# Nanobody edits against a DUF7352 domain-containing protein

The target is a DUF7352 domain-containing protein from Actinomycetes.

Target sequence: MTRRMLRHRIYVTGQPQTRNIHSDPVHVAADRIGVAENAPHVVDFWAEGSLEEPGTARTFLVVGTGHPIPDGARHRGTTPRTPDGMVWHLYELPPA

Starting nanobody, numbered sequentially along the chain: QVQLVESGGGLVQPGGSLRLSCAASGRDVSTFSSYYMAWFRQAPGQGLEAVATISPSGGSTYYADSVKGRFTISRDNSKNTLYLQMNSLRAEDTAVYYCAAGDLRLGPLGYWGQGTLVTVSS

The two are predicted to dock like this:
Amino acid sequence: MTRRMLRHRIYVTGQPQTRNIHSDPVHVAADRIGVAENAPHVVDFWAEGSLEEPGTARTFLVVGTGHPIPDGARHRGTTPRTPDGMVWHLYELPPA
Amino acid sequence: QVQLVESGGGLVQPGGSLRLSCAASGRDVSTFSSYYMAWFRQAPGQGLEAVATISPSGGSTYYADSVKGRFTISRDNSKNTLYLQMNSLRAEDTAVYYCAAGDLRLGPLGYWGQGTLVTVSS
Repeated sequence: MTRRMLRHRIYVTGQPQTRNIHSDPVHVAADRIGVAENAPHVVDFWAEGSLEEPGTARTFLVVGTGHPIPDGARHRGTTPRTPDGMVWHLYELPPA
Repeated sequence: QVQLVESGGGLVQPGGSLRLSCAASGRDVSTFSSYYMAWFRQAPGQGLEAVATISPSGGSTYYADSVKGRFTISRDNSKNTLYLQMNSLRAEDTAVYYCAAGDLRLGPLGYWGQGTLVTVSS
């Protein structure tokens, strides 16, 4: 298995999103996809993994500062302040 | 309260076309023209992906690179309906397609449909 740093993307939608990953996130960053005012907000995270083996399904939620965190959720990272003033927090939800 | 219902999904061969609709209804449907709208999709075993977004007036759009030139988002505010025209369909376009509404400038979207399945297979 070739070990690689892989980027995973979570859309700031207010909804939980599942990604197949191999290890815990080690870094997060905020972005906007595109230049238009309606470009989606995203939080990218990086985790070591493999392109040759399947990962494990894990569920993430992005919340803003002061917003509720679901019971049992674990913090995985907080982005620097974006140019438009947002700070996003990545949480991992417990398995269903 | 606004409800979103997608329709138009189905089975189609590669290279084919399909048009998805998302009808808005409910007590607050008169505010449809104030919402940013979006199509997201989720393929089996994959994560949610943004497909396309459109501003309230329809004057500004965004497309994922994977669909640029093949898909067209549009809206008809007089009918409270969002559309996605999908041309030159490929097997990798197979997914459940979701309609969503809200203020994309703020991030979270408050309204989501239940999804419509598109299968591209010979």

Every structure, and every gain, loss or tie in binding, is a computational estimate rather than a measurement.

## 1. L109W

Leu109, in the binder's CDR3, forms a backbone-to-backbone hydrogen bond with target Thr13. Would one expect the L109W mutant to bind less well than its parent, the starting design?

Prediction: Yes, far weaker binding is expected, and the parent stays. The mutant cannot be placed reliably on the target, so no contacts explain the loss.

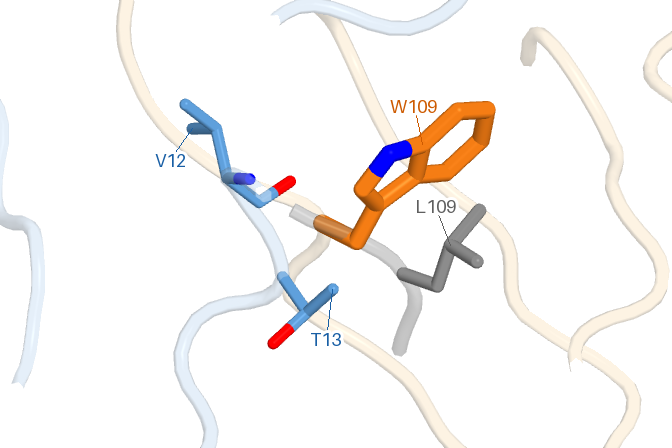
L109W beside target Val12 and Thr13, with the old side chain gray, the new one orange and target residues blue. In every panel, a dashed line is a polar contact in that particular model; the description keeps to bonds found in a majority of the models.

## 2. T31L/G102F/P108M

Binder Pro108 (CDR3) rests against target Val12, while Thr31 (CDR1) and Gly102 (CDR3) make no lasting contact. Does T31L/G102F/P108M leave predicted binding increased, decreased or unchanged?

Prediction: Increased, and this mutant becomes the parent. Phe102 meets target Pro40, and Met108 covers Val12 and Thr13. The binder shifts: its Tyr36 trades a hydrogen bond to Glu37 for packing against Ala39 and Pro40, its Thr53 bonds to the backbone of Ile33 instead of that of Asn38, and its Phe40 leaves Thr13. Added nonpolar contact plausibly helps, though no single edit can be credited.

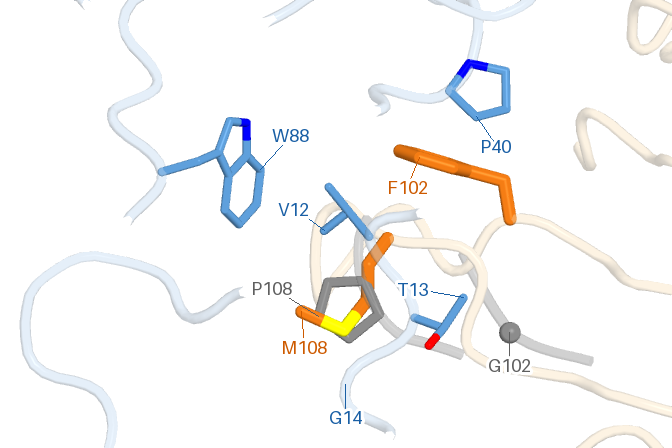
P108M and G102F with target Val12, Thr13, Gly14, Pro40 and Trp88.

## 3. Y35M/L109W

Binder Leu109 now touches target Pro40 and shares a backbone hydrogen bond with Val12; Tyr35 (CDR1) has no stable partner. Suppose Y35M/L109W is introduced. What happens to binding?

Prediction: It is expected to improve, and both edits are carried forward. Trp109 keeps leucine's contacts and adds Thr13, binder Met108 gains Gly14, and Met35 makes no lasting contact. Tryptophan may suit the shifted pose better than the starting one, but Y35M could also contribute.

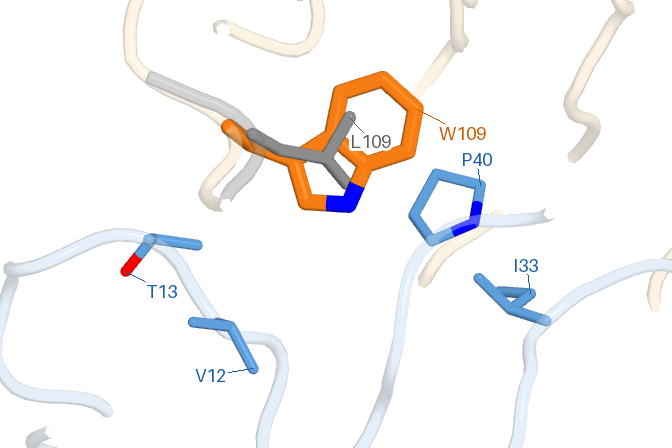
L109W with target Val12, Thr13, Ile33 and Pro40.

## 4. M35R

Binder Met35 has no consistent contact with the target. Is M35R a gain, a loss or neutral for modelled binding?

Prediction: A large loss, with no dependable pose, so the parent stays. Contacts do not explain it. One possibility is that a positive charge here disturbs CDR1 and the neighboring Tyr36.

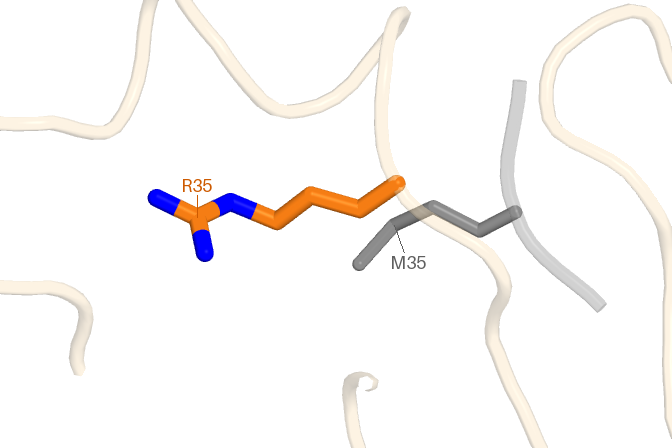
M35R, with no target residue near enough to draw.

## 5. T53E/Y62S/F102Y

In the binder's CDR2, Thr53 touches target Ile33, and Tyr62 covers Ile33 and Gly34. Binder Phe102 lies against Pro40. Would one anticipate weaker binding from T53E/Y62S/F102Y?

Prediction: Yes, weaker binding is anticipated, and the parent is kept. Glu53 still meets Ile33, and Tyr102 keeps Pro40 while adding a hydrogen bond to the His41 backbone, but Ser62 only grazes Ile33. Losing the ring at 62 is a plausible cause, though the edits are not separated.

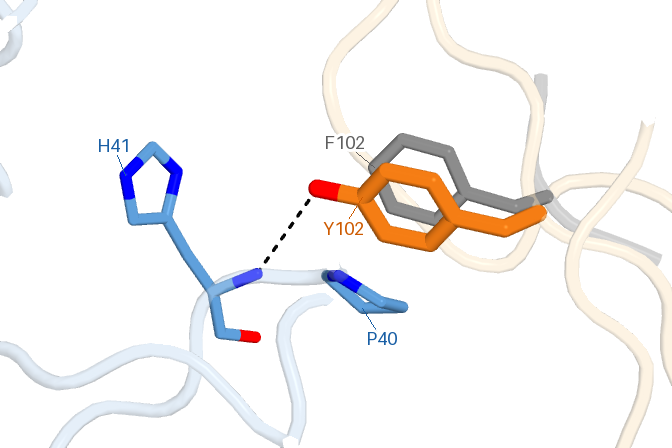
F102Y with target Pro40 and His41.

## 6. T53R/Y62H

Binder Thr53 and Tyr62 both lean on target Ile33, with Tyr62 also reaching Gly34. Should the computed effect of T53R/Y62H be classed as an increase, a decrease or no change?

Prediction: A large decrease, leaving the parent in place. No convincing complex emerges. A long, charged arginine may fit poorly beside nonpolar Ile33, but this mutant alone cannot assign the blame.

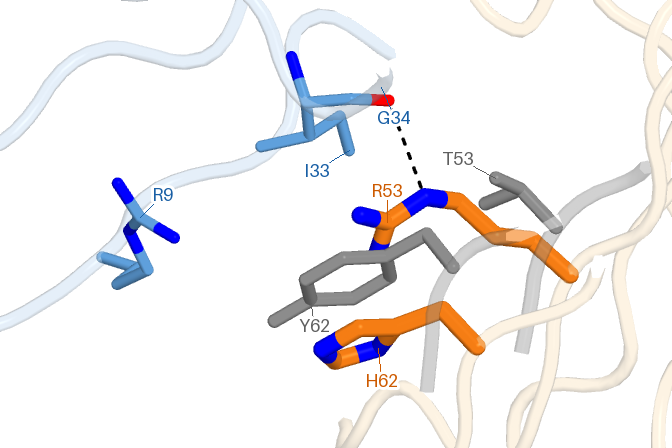
T53R and Y62H with target Arg9, Ile33 and Gly34.

## 7. Y62V/F102R

The binder's Tyr62 ring covers target Ile33 and Gly34, and its Phe102 ring covers Pro40. If Y62V/F102R replaces both, what becomes of binding?

Prediction: It is expected to weaken greatly, and neither edit is kept. The pose is uncertain. Valine has less reach and arginine brings charge to a nonpolar contact, so either could be responsible.

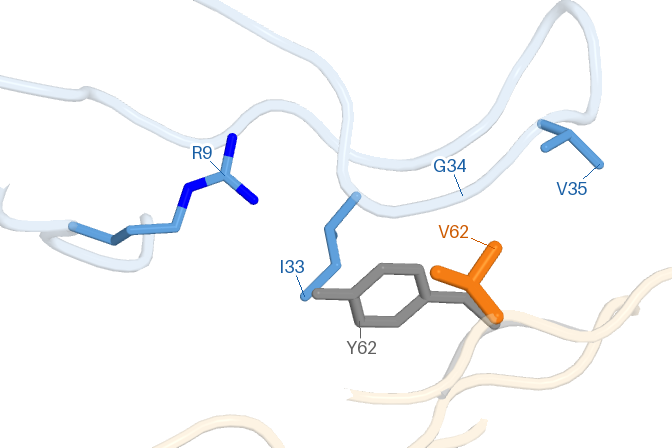
Y62V laid onto the parent's pose, with target Arg9, Ile33, Gly34 and Val35.

## 8. Y62H

Binder Tyr62 sits against target Ile33 and Gly34. Which label fits the predicted effect of Y62H alone: gain, loss or neutral?

Prediction: Neutral, and the parent keeps tyrosine. His62 touches the same residues, suggesting that a smaller flat ring suffices. This points to T53R, alone or combined with histidine, as the problem in mutant 6.

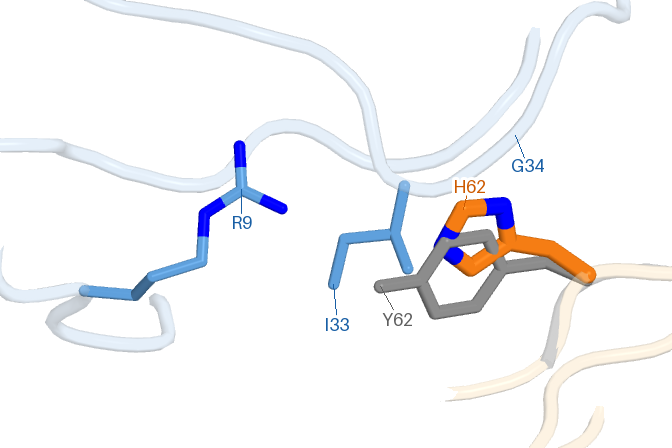
Y62H with target Arg9, Ile33 and Gly34.

## 9. R105P/W109L

In CDR3, Arg105 has no lasting contact in this parent, while Trp109 bonds to the backbone of target Val12 and touches Thr13 and Pro40. Would R105P/W109L be expected to bind less well?

Prediction: Yes, much weaker binding is expected, with no reliable placement, and the parent stands. Leucine may give up useful packing, proline may restrict the loop's shape, or both.

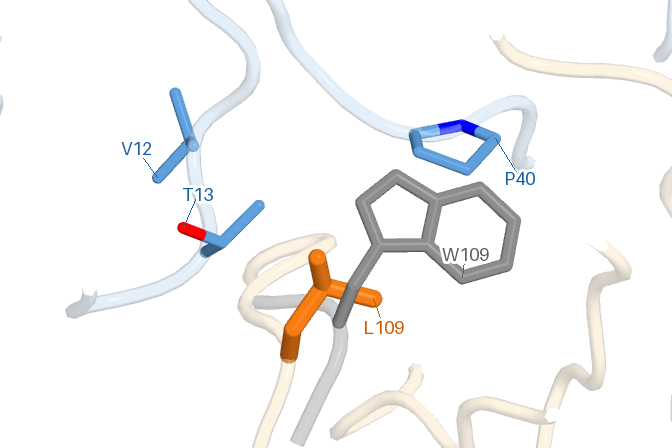
W109L with target Val12, Thr13 and Pro40.

## 10. F102W/G107S/W109P

Binder Phe102 and Trp109 share target Pro40, and Trp109 also engages Thr13 and the Val12 backbone. Gly107 (CDR3) just brushes target Val12 and Trp88. Is modelled binding increased, decreased or unchanged by F102W/G107S/W109P?

Prediction: Sharply decreased, so the parent remains. The mutant finds no well-defined pose. Proline lacks a backbone NH and could break the bond to Val12, although added bulk at 102 or lost flexibility at 107 may also matter.

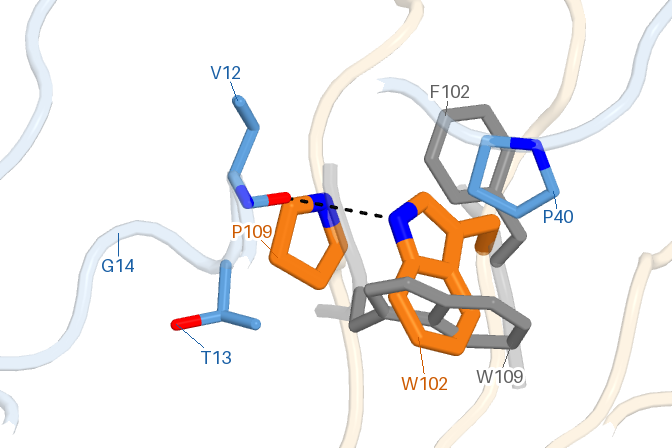
W109P and F102W with target Val12, Thr13, Gly14 and Pro40.

## 11. R105V

Binder Arg105, whose backbone bonds to target His41 in the starting design, has no regular partner in the parent. Suppose R105V is introduced. How does binding respond?

Prediction: It is expected to improve, and this mutant becomes the parent. Val105 has no regular partner either, so contacts do not explain the gain. A compact, branched side chain might steady CDR3.

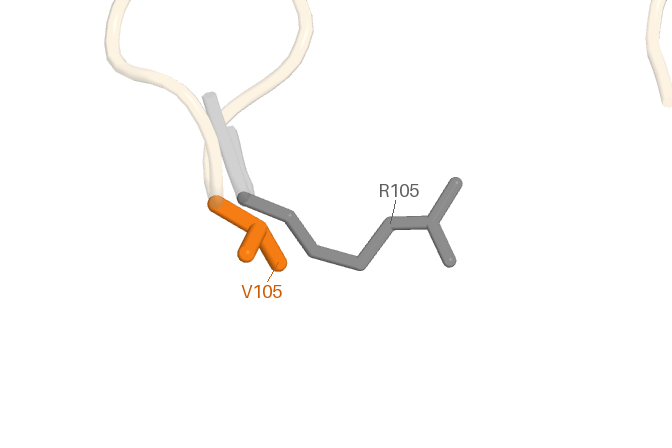
R105V, with no target residue close enough to show.

## 12. M108P/W109L

Binder Met108 spans target Val12, Thr13 and Gly14, while Trp109 meets Thr13, Pro40 and the Val12 backbone. M108P/W109L restores the starting residues. Is that a computed gain, loss or neutral change?

Prediction: A large loss, and the parent is retained. No trustworthy pose is found. The smaller pair probably covers this target loop less well, consistent with the other W109L combination in mutant 9, although neither isolates that edit.

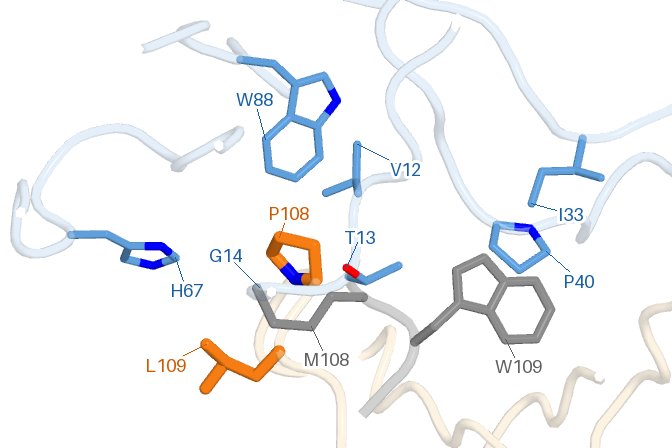
M108P and W109L with target Val12, Thr13, Gly14, Ile33, Pro40, His67 and Trp88.

## 13. Y62S/M108Q/W109H

Binder Tyr62 covers target Ile33 and Gly34, while Met108 and Trp109 together cover Val12 through Gly14 and Pro40. Would one anticipate Y62S/M108Q/W109H binding less well than the parent?

Prediction: Yes, far weaker binding is anticipated, and the edits are dropped. The binder's position is unresolved. All three replacements are more polar, which likely suits these largely nonpolar contacts poorly.

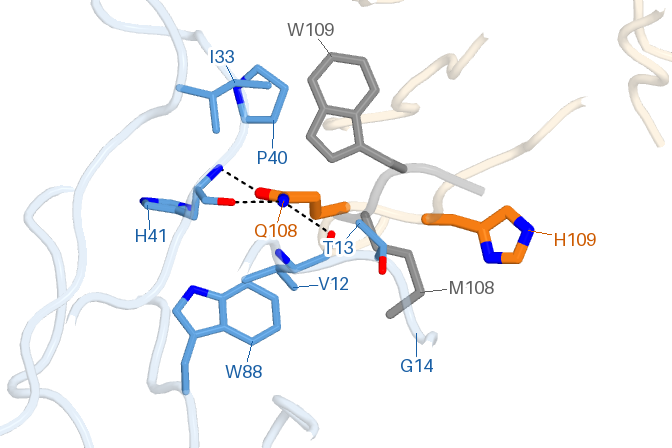
M108Q and W109H with target Val12, Thr13, Gly14, Ile33, Pro40, His41 and Trp88.

## 14. F102Y

Binder Phe102 rests on target Pro40. Does F102Y, which adds a hydroxyl, increase predicted binding, decrease it or leave it unchanged?

Prediction: Essentially unchanged, so phenylalanine stays. Tyr102 also rests on Pro40, without the His41 hydrogen bond seen in mutant 5. The ring seems to be what counts, and that earlier loss more likely involves T53E, Y62S or both.

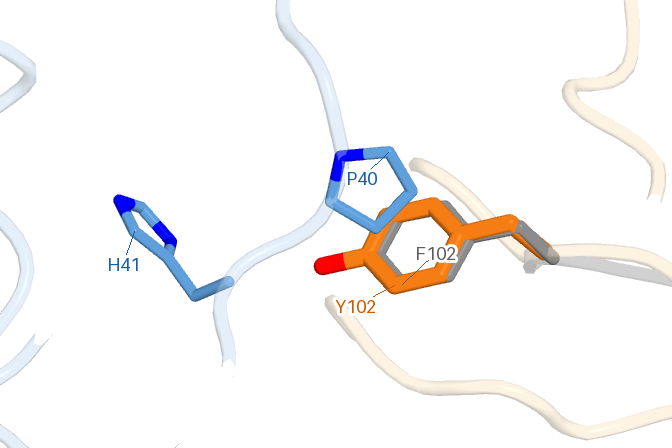
F102Y beside target Pro40 and His41.

## 15. Y62W/G107Y

Binder Tyr62 contacts target Ile33 and Gly34, and Gly107 skims Val12 and Trp88. Suppose Y62W/G107Y enlarges both. What happens to binding?

Prediction: It is expected to weaken, and the parent stays. Trp62 bonds to the Ile33 backbone and touches Ile33, Ala36 and Asn38 through Pro40. Tyr107 hydrogen-bonds to target His41 and Asp84 and also meets Met86 and Trp88.

The binder moves, however: its Tyr36 loses Ala39 and Pro40, its Thr53 swaps Ile33 packing for bonds to Asn38, and its Leu48 gains Gln17. The added bulk may displace contacts worth more than those it creates.

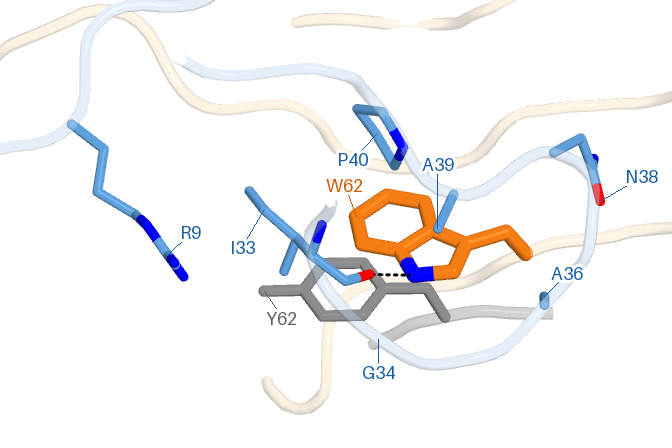
Y62W with target Arg9, Ile33, Gly34, Ala36, Asn38, Ala39 and Pro40.

## 16. Y36S

Binder Tyr36 (CDR1) lies across target Asn38, Ala39 and Pro40. Should Y36S be labelled gain, loss or neutral for modelled binding?

Prediction: A large loss, so tyrosine stays. Ser36 scarcely reaches Asn38, and the pose shifts. Binder Phe102 loses Pro40 and Tyr62 loses Gly34, while Thr53 and Leu48 rearrange as in mutant 15. This single edit suggests that Tyr36 both supplies packing and holds the other contacts in register.

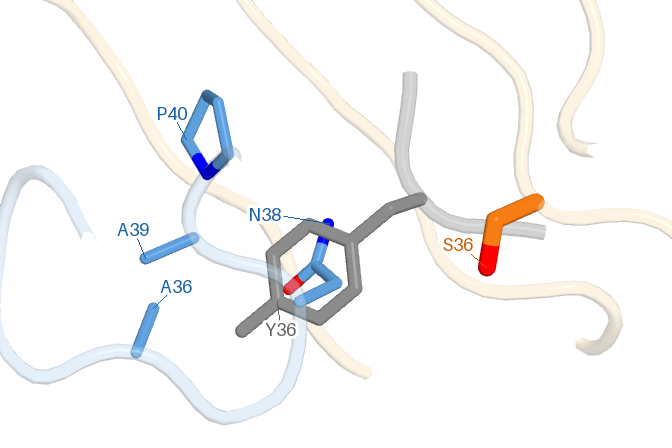
Y36S with target Ala36, Asn38, Ala39 and Pro40.

## 17. L31K/W109F

Binder Leu31 makes no persistent contact; Trp109 touches target Thr13 and Pro40 and bonds to the Val12 backbone. Would one expect L31K/W109F to bind less well than the parent?

Prediction: Yes, weaker binding is expected, and the parent is kept. Phe109 preserves the backbone bond and Pro40 contact but touches Ile33 in place of Thr13, while Lys31 stays unengaged. Lost Thr13 packing may be the cost, though an indirect effect of lysine cannot be excluded.

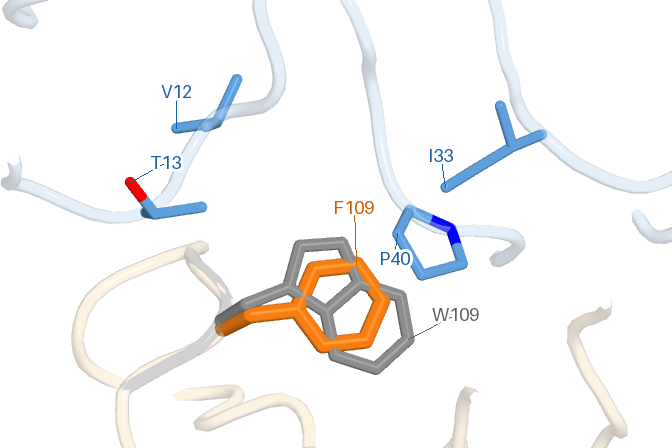
W109F with target Val12, Thr13, Ile33 and Pro40.

## What this target wants from a binder

The best design is mutant 11, carrying T31L/Y35M/G102F/R105V/P108M/L109W. It is predicted to bind far better than the start, with a confidently modelled interface.

Final sequence: QVQLVESGGGLVQPGGSLRLSCAASGRDVSLFSSMYMAWFRQAPGQGLEAVATISPSGGSTYYADSVKGRFTISRDNSKNTLYLQMNSLRAEDTAVYYCAAFDLVLGMWGYWGQGTLVTVSS

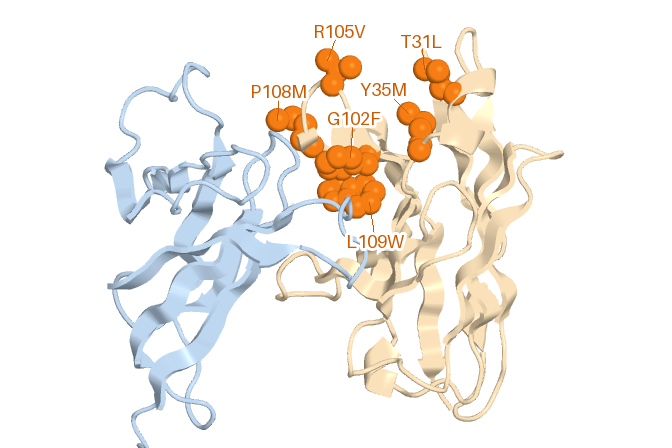
The whole final complex, with the target pale blue, the binder pale orange and side chains that differ from the start as orange spheres.

The predictions favor aromatic and nonpolar side chains against two target loops, Tyr11 to Gly14 and Ile33 to Pro40. On the binder, that means tyrosine at 36 across Asn38 to Pro40, phenylalanine or tyrosine at 102 on Pro40, methionine at 108 along Val12 to Gly14, and tryptophan at 109 bridging Thr13 and Pro40 while its backbone bonds to Val12. That tryptophan is favored only alongside other edits, not alone in the starting design.

Beside target Ile33, the predictions favor small, uncharged threonine at 53 and a modest ring, tyrosine or histidine, at 62. Unedited framework residues complete the interface: Phe40 and Ala50 meet target Tyr11, the Leu48 backbone bonds to Arg19, and Trp112 touches Thr13. Even without direct contact, methionine at 35 and valine at 105 are preferred to arginine.

The predictions argue most directly against serine at 36 and arginine at 35. Combined edits also caution against charge at 53 or 102, losing the ring at 62, smaller or more polar residues at 108 and 109, and enlarging 62 and 107 together, even when that adds contacts.